The target is a cytochrome P460 family protein from Electrothrix, or possibly one domain of it.

Target sequence: MSKKKISACFLGVVMLGNVLAAQGEETVEMPKPEGEAVWKYISQENPFNEWTIWEDHQGTDGPDSSFSPSHKLYVNKQAVDSKSVPLNNESMAVSYIRSPADEPQAIVVMYKVKGYNPTAGDWFWARYSLTGEVEDSGKIPRCIACHTKKAADNDYIITHKFDK

Starting minibinder sequence: SNEEAIKLIKEADKLLSQLFDKLNELYNDYKDDEVFKEVFESVKDLSIAVYEYIDENPDDIDEDFMEEKIEEAEELLEKLEELEEEINQ

Predicted structure:
């Protein structure tokens, strides 16, 4: 009685479990629009250093530009797949804020969450230390003000121009 | 003083956040209303003016300027609250 139970149960469960795990949910779910959840996502679950980079630097040459010439915008698949403005829901854009000496000072995020902030393109905003401490997040008025002035007609993205 | 300037910056930031929160609450119902659109544009212009001023004058905030902007923000918030009251009546 005990011998048959042990052999059949262990082998069957292991084989089925491995097949289901291989077919299972390989996709990473998008984070809640919250500082720590977004940091965990961009640093661990879907590391942004592996994302597509937009380097065309549109809008960085004006007298009001605060961006370094070495500025890079790391963007996820949803952003890349956007045909025009407004960008697709769940689009993310990540960049470093750099000192005049071109040293990284902070990490900043734009994350489109449908219905999150309809007066400003539904963007969630975050600023992190280089080690991931949340310095500010949410509907950050200073970020919104600058991006409204410079890029309201480009879905609030300053450093990359979208085609129609 | 430096302490008073910091206090005024924090107060302006709080009021601007409250303004955008109220605009978002009303947006879906009133985005095409002319009074709402005028107040919305005024709040955007005020926000830009405030943060540009702070950025350009990091060590030399004029307290009278900031107090005037705070009063403008309070007046705009009052307008949005009046519009909201009309909805609820």

Every structure and every effect on binding described here comes from computation, not from experiment.

The first step is p.Val35Thr, in the binder's second helix, and predicted binding is essentially unchanged. Threonine keeps the branched shape of valine but replaces a methyl group with a hydroxyl. Neither residue makes a lasting contact with the target, so the added polarity has no partner across the interface. The starting design remains the best design so far.

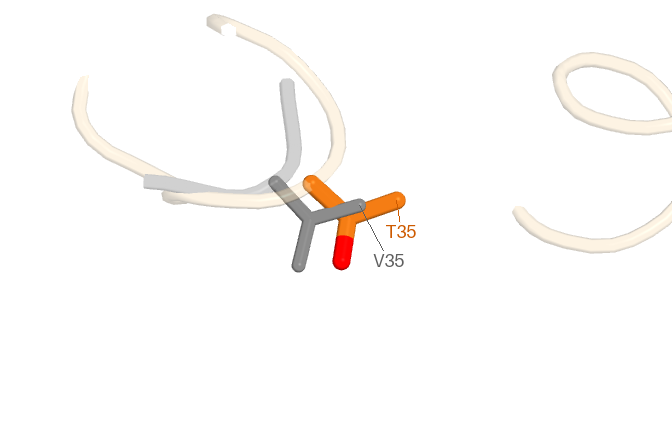
Close-up of p.Val35Thr, with no target residue near enough to draw; in the close-ups, the old side chain is gray, the new one orange and target residues blue. Each close-up shows one of several predicted models, with close polar atoms joined by dashes; the text follows the consensus of the predictions, so the two can differ.

With p.Phe40Met, also in the second helix, the modelled interaction gets weaker. Both side chains rest against Thr119 in a target loop, and the variant even adds contacts from binder Leu16, Ser17 and Phe20 to target Pro141. The contacts alone therefore do not explain the loss. Possibly a broad, rigid ring supports this spot better than a flexible methionine does. Phe40 stays.

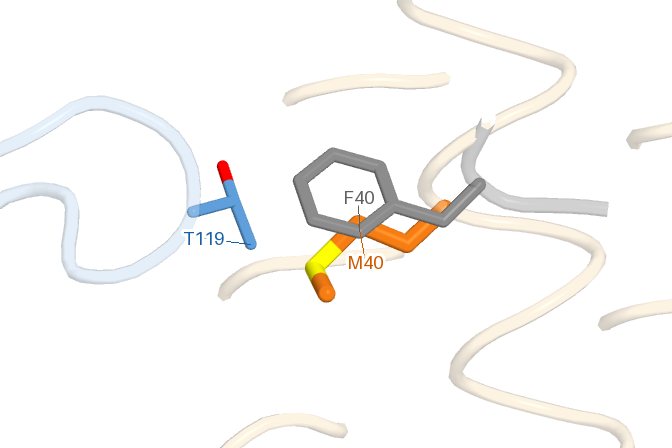
Close-up of p.Phe40Met with target Thr119.

Next comes p.Glu71Ala, which leaves predicted binding about where it was. The mutation removes a negative charge from the binder's third helix, at a position where neither glutamate nor alanine engages the target. It is not carried forward.

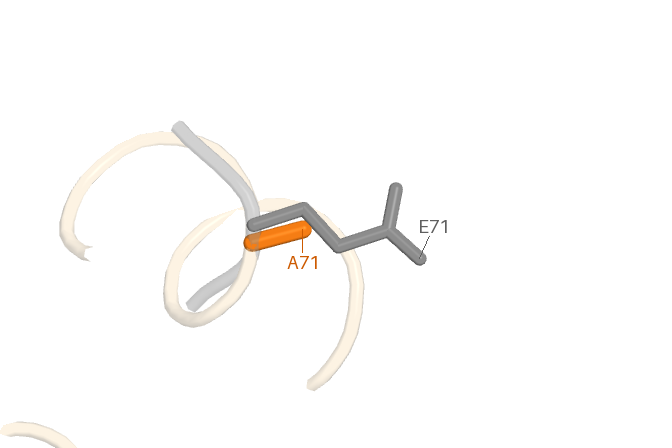
Close-up of p.Glu71Ala, with no target residue close enough to show.

After p.Asp55Glu, predicted binding is again unchanged. Asp55, in the binder's second helix, forms a salt bridge with target Arg142. Glutamate carries the same charge on a side chain one carbon longer, and it finds no stable partner. Since the bridge disappears at no evident cost, it probably contributes little. The design retains Asp55.

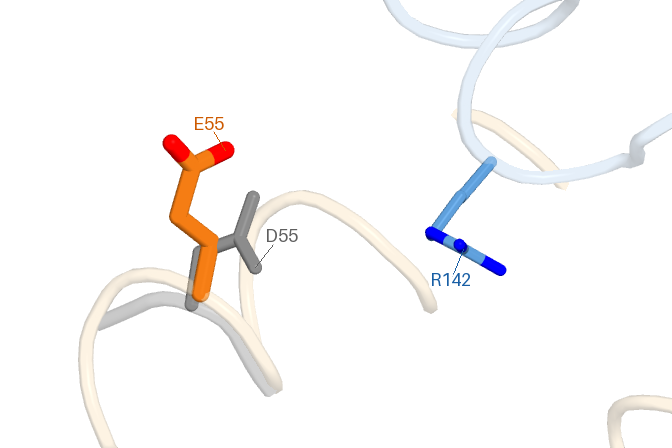
Close-up of p.Asp55Glu with target Arg142.

The mutation p.Ile48Lys reduces predicted binding. From the binder's second helix, Ile48 lies against Ala145 and Lys149 of a target helix, whereas the new lysine keeps only the Lys149 contact. The binder also shifts. Its Ile9 and Asp13 reach target Pro63 and its Phe20 meets Pro141, but its Asn24 loses the hydrogen bond to target Asn117 and the packing against Asn117 and Pro118.

A likely reading is that this site suits a nonpolar side chain, which can cover the alanine methyl and the hydrocarbon stem of Lys149 without bringing two positive charges together. Ile48 is kept.

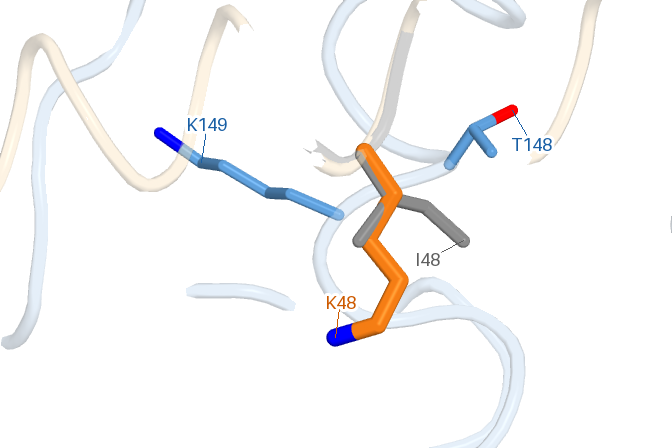
Close-up of p.Ile48Lys with target Thr148 and Lys149, the old binder laid onto the new pose.

Predicted binding is improved by p.Glu38Arg, a charge reversal in the second helix. Neither side chain holds a contact with the target. The gains appear on the binder's first helix, where Leu16 now packs against target Pro141 and Phe20 against target Ile144. The effect seems indirect, perhaps through a small change in how the helices sit, although the contacts do not reveal the mechanism. This variant becomes the best design so far.

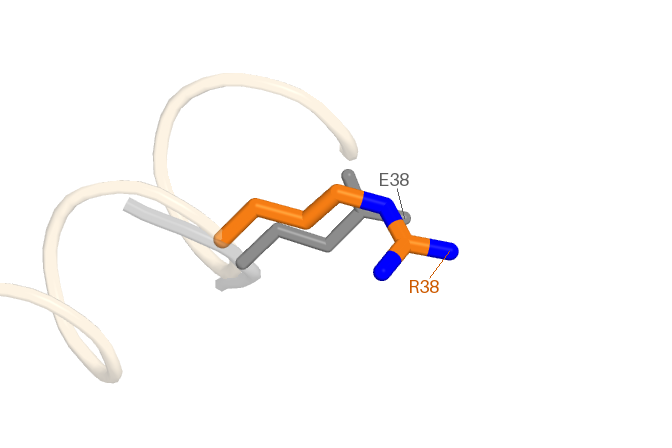
Close-up of p.Glu38Arg, with no target residue within drawing range.

On that background, p.Leu16Phe makes the modelled interaction stronger. Leucine already touches target Pro141, and phenylalanine keeps that contact with a larger, flatter surface. Aromatic rings often pack well against proline rings, which may account for the gain. Along the same binder helix, Phe20 now also meets Pro141, and Asp21 forms a salt bridge with target Lys139, so the benefit may be spread over the patch. Phe16 joins Arg38 in the best design so far.

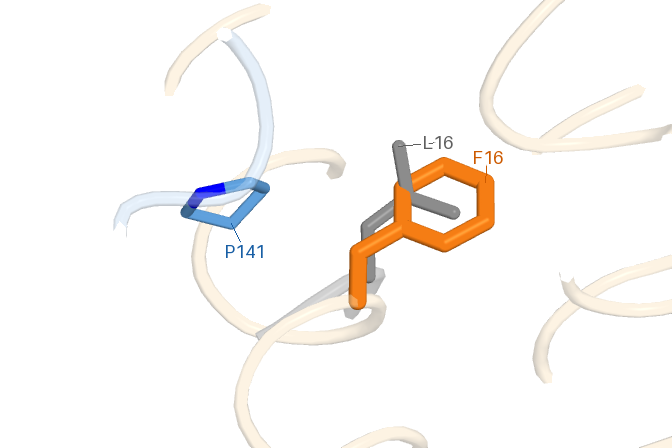
Close-up of p.Leu16Phe with target Pro141.

The next step combines p.Lys44Phe + p.Tyr51Trp + p.Glu52Ile + p.Ile54Gln, and predicted binding is sharply reduced. No reliable bound arrangement emerges, so only the former contacts can be described. Binder Lys44 lies against target Thr148, Tyr51 covers Pro141, Arg142 and Ala145, Glu52 pairs with Lys149, and Ile54 just brushes Arg142. The set adds bulky rings to the second helix and removes an acid that complements the target. Either could hurt, but no single mutation can be blamed, and all are discarded.

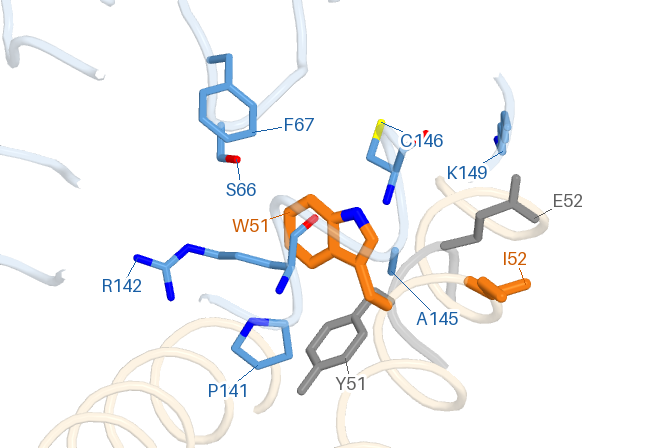
Close-up of p.Tyr51Trp + p.Glu52Ile with target residues including Pro141, Arg142, Ala145 and Lys149.

With p.Phe40Lys + p.Ser47Pro + p.Tyr51Trp + p.Asp55Ser, the modelled interaction becomes much weaker. Again the binder cannot be placed with confidence. The mutations put a charge where its Phe40 meets target Thr119, enlarge the ring over Pro141, Arg142 and Ala145, and remove the acid facing Arg142. Proline, replacing a serine that grazes target Ala145, lacks a backbone amide hydrogen and may distort the second helix. Trp51 is shared with the previous step, but is never tested alone. The best design so far stands.

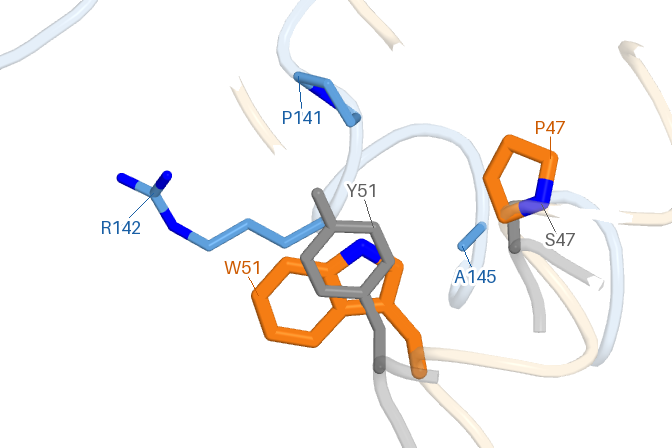
Close-up of p.Tyr51Trp + p.Ser47Pro with target Pro141, Arg142 and Ala145.

For p.Glu34Pro, predicted binding shows no real change. This binder position stays clear of the target with either residue. It lies near the beginning of the second helix, where proline is generally easier to accommodate than in the middle. The mutation is not adopted.

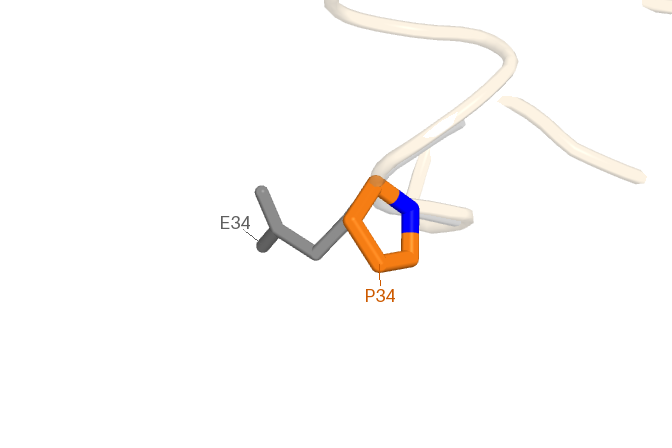
Close-up of p.Glu34Pro, with no target residue nearby to draw.

The set p.Asp13Phe + p.Phe20Trp + p.Tyr27His + p.Ser47Ile greatly reduces predicted binding. Beforehand, binder Phe20 rests on target Pro141 and Ile144, and Tyr27 on Pro118 and Thr119, while Asp13 and Ser47 only graze Pro141 and Ala145, respectively. Larger residues at positions 13, 20 and 47 may crowd the interface, and histidine offers the target loop a smaller, more polar ring. These remain guesses, because the variant yields no dependable pose. None of the mutations is kept.

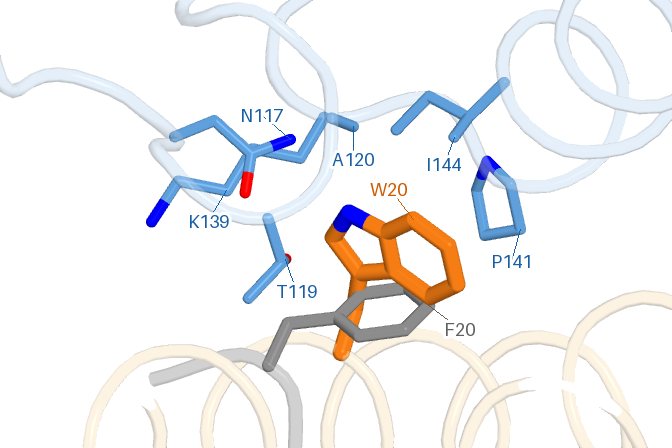
Close-up of p.Phe20Trp with target residues including Thr119, Lys139, Pro141 and Ile144.

On its own, p.Asp13Ser makes the modelled interaction far weaker. Both aspartate and serine, in the binder's first helix, make only marginal contact with target Pro141, so the contacts do not account for so large a drop. The negative charge might matter near a target surface bearing Lys139 and Arg142, an idea consistent with the phenylalanine variant but not established by it. Asp13 remains.

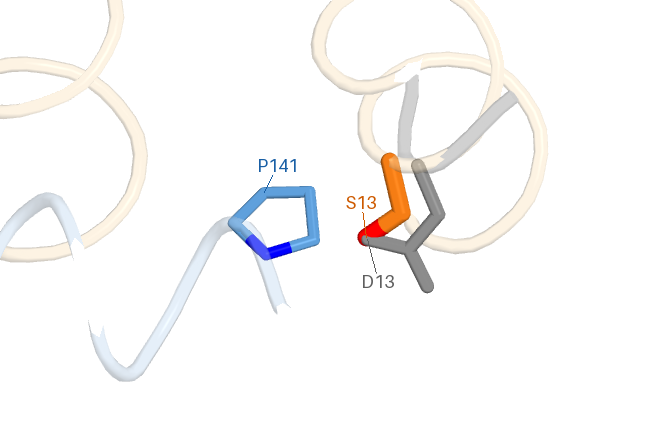
Close-up of p.Asp13Ser with target Pro141.

The combination p.Ile6Arg + p.Asn28Glu + p.Ser47Ala + p.Glu52Asp improves predicted binding. In the binder's first helix, position 6 stays away from the target, and Glu28 gains a light touch on target Pro118. In the second, Ala47 skims target Ala145 as serine did, and Asp52 preserves both the packing and the salt bridge with target Lys149. Alanine favors helices and suits a nonpolar neighbor, while the shorter acid may hold its partner with less flexibility. The contacts change little, however, and the credit cannot be divided. All four mutations enter the best design so far.

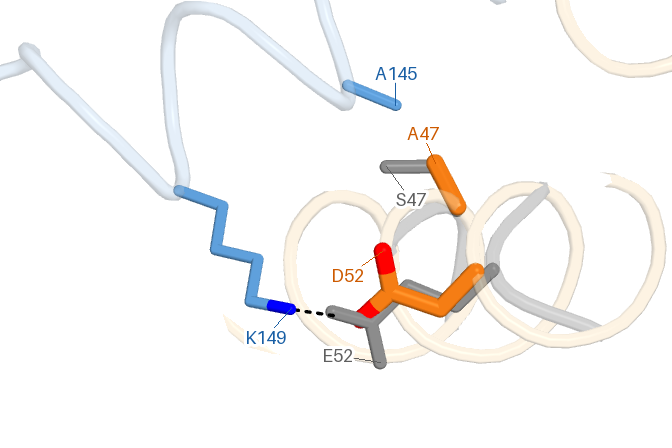
Close-up of p.Glu52Asp + p.Ser47Ala with target Ala145 and Lys149.

Tried on this new background, p.Asp55Glu leaves predicted binding unchanged. The binder once more loses its salt bridge to target Arg142, and the glutamate only brushes target Ser66. The repeated result supports the inference that this bridge is dispensable, at least while the position stays acidic. Asp55 is retained.

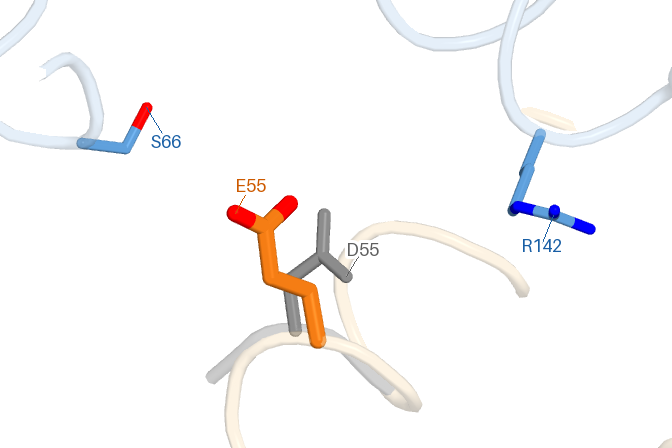
Close-up of p.Asp55Glu with target Ser66 and Arg142.

Predicted binding falls steeply with p.Phe20Ile + p.Asn24Gln + p.Tyr51Leu + p.Asp52Glu. No trustworthy pose is found. Binder Phe20 and Tyr51, which both pack against target Pro141, lose their rings. Binder Asn24 nestles against target Asn117, Pro118 and Thr119, hydrogen bonding to Asn117 and Thr119, including the latter's backbone, and a longer glutamine may not fit that geometry. Glu52 is a less likely culprit, since it pairs with target Lys149 in earlier designs, but the effects are not separated. The set is dropped.

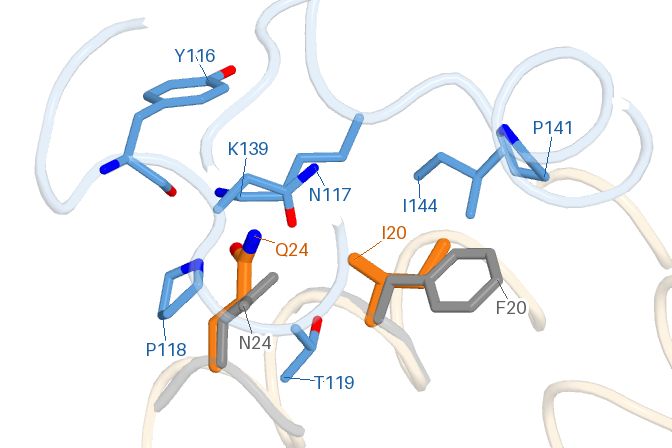
Close-up of p.Asn24Gln + p.Phe20Ile with target residues including Asn117, Thr119, Pro141 and Ile144, the variant laid onto the earlier design's pose.

The best design overall carries p.Ile6Arg + p.Leu16Phe + p.Asn28Glu + p.Glu38Arg + p.Ser47Ala + p.Glu52Asp. Its predicted binding is greatly improved over the start, and its interface is modelled with confidence.

Final minibinder sequence: SNEEARKLIKEADKLFSQLFDKLNELYEDYKDDEVFKRVFESVKDLAIAVYDYIDENPDDIDEDFMEEKIEEAEELLEKLEELEEEINQ

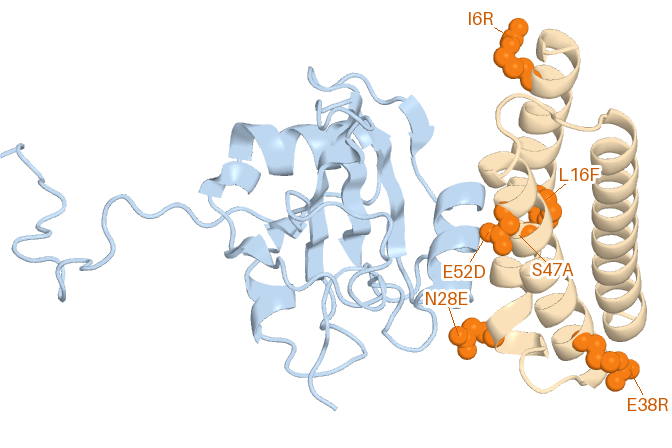
The whole final complex, with the target pale blue, the binder pale orange and side chains that differ from the start as orange spheres.

Against this target, the predictions favor aromatic cover around Pro141, supplied by binder Phe16, Phe20 and Tyr51, with Phe20 extending to target Ile144 and Tyr51 to Arg142 and Ala145. At the target's Asn117 to Thr119 loop, the favored design offers hydrogen bonds from Asn24 and rings from Tyr27 and Phe40. Target Ala145 and Lys149 suit nonpolar Ile48, with small Ala47 alongside. Binder acids at positions 21, 52 and 55 meet target Lys139, Lys149 and Arg142, respectively, though the last bridge appears optional. The predictions also favor binder Asp13 and Arg38, for reasons that direct contacts do not explain.

In the binder, they argue against lysine at position 48, methionine at 40 and serine at 13. They also disfavor the tested combinations that resize or remove interface rings, although the responsibility of each mutation within those sets is unresolved.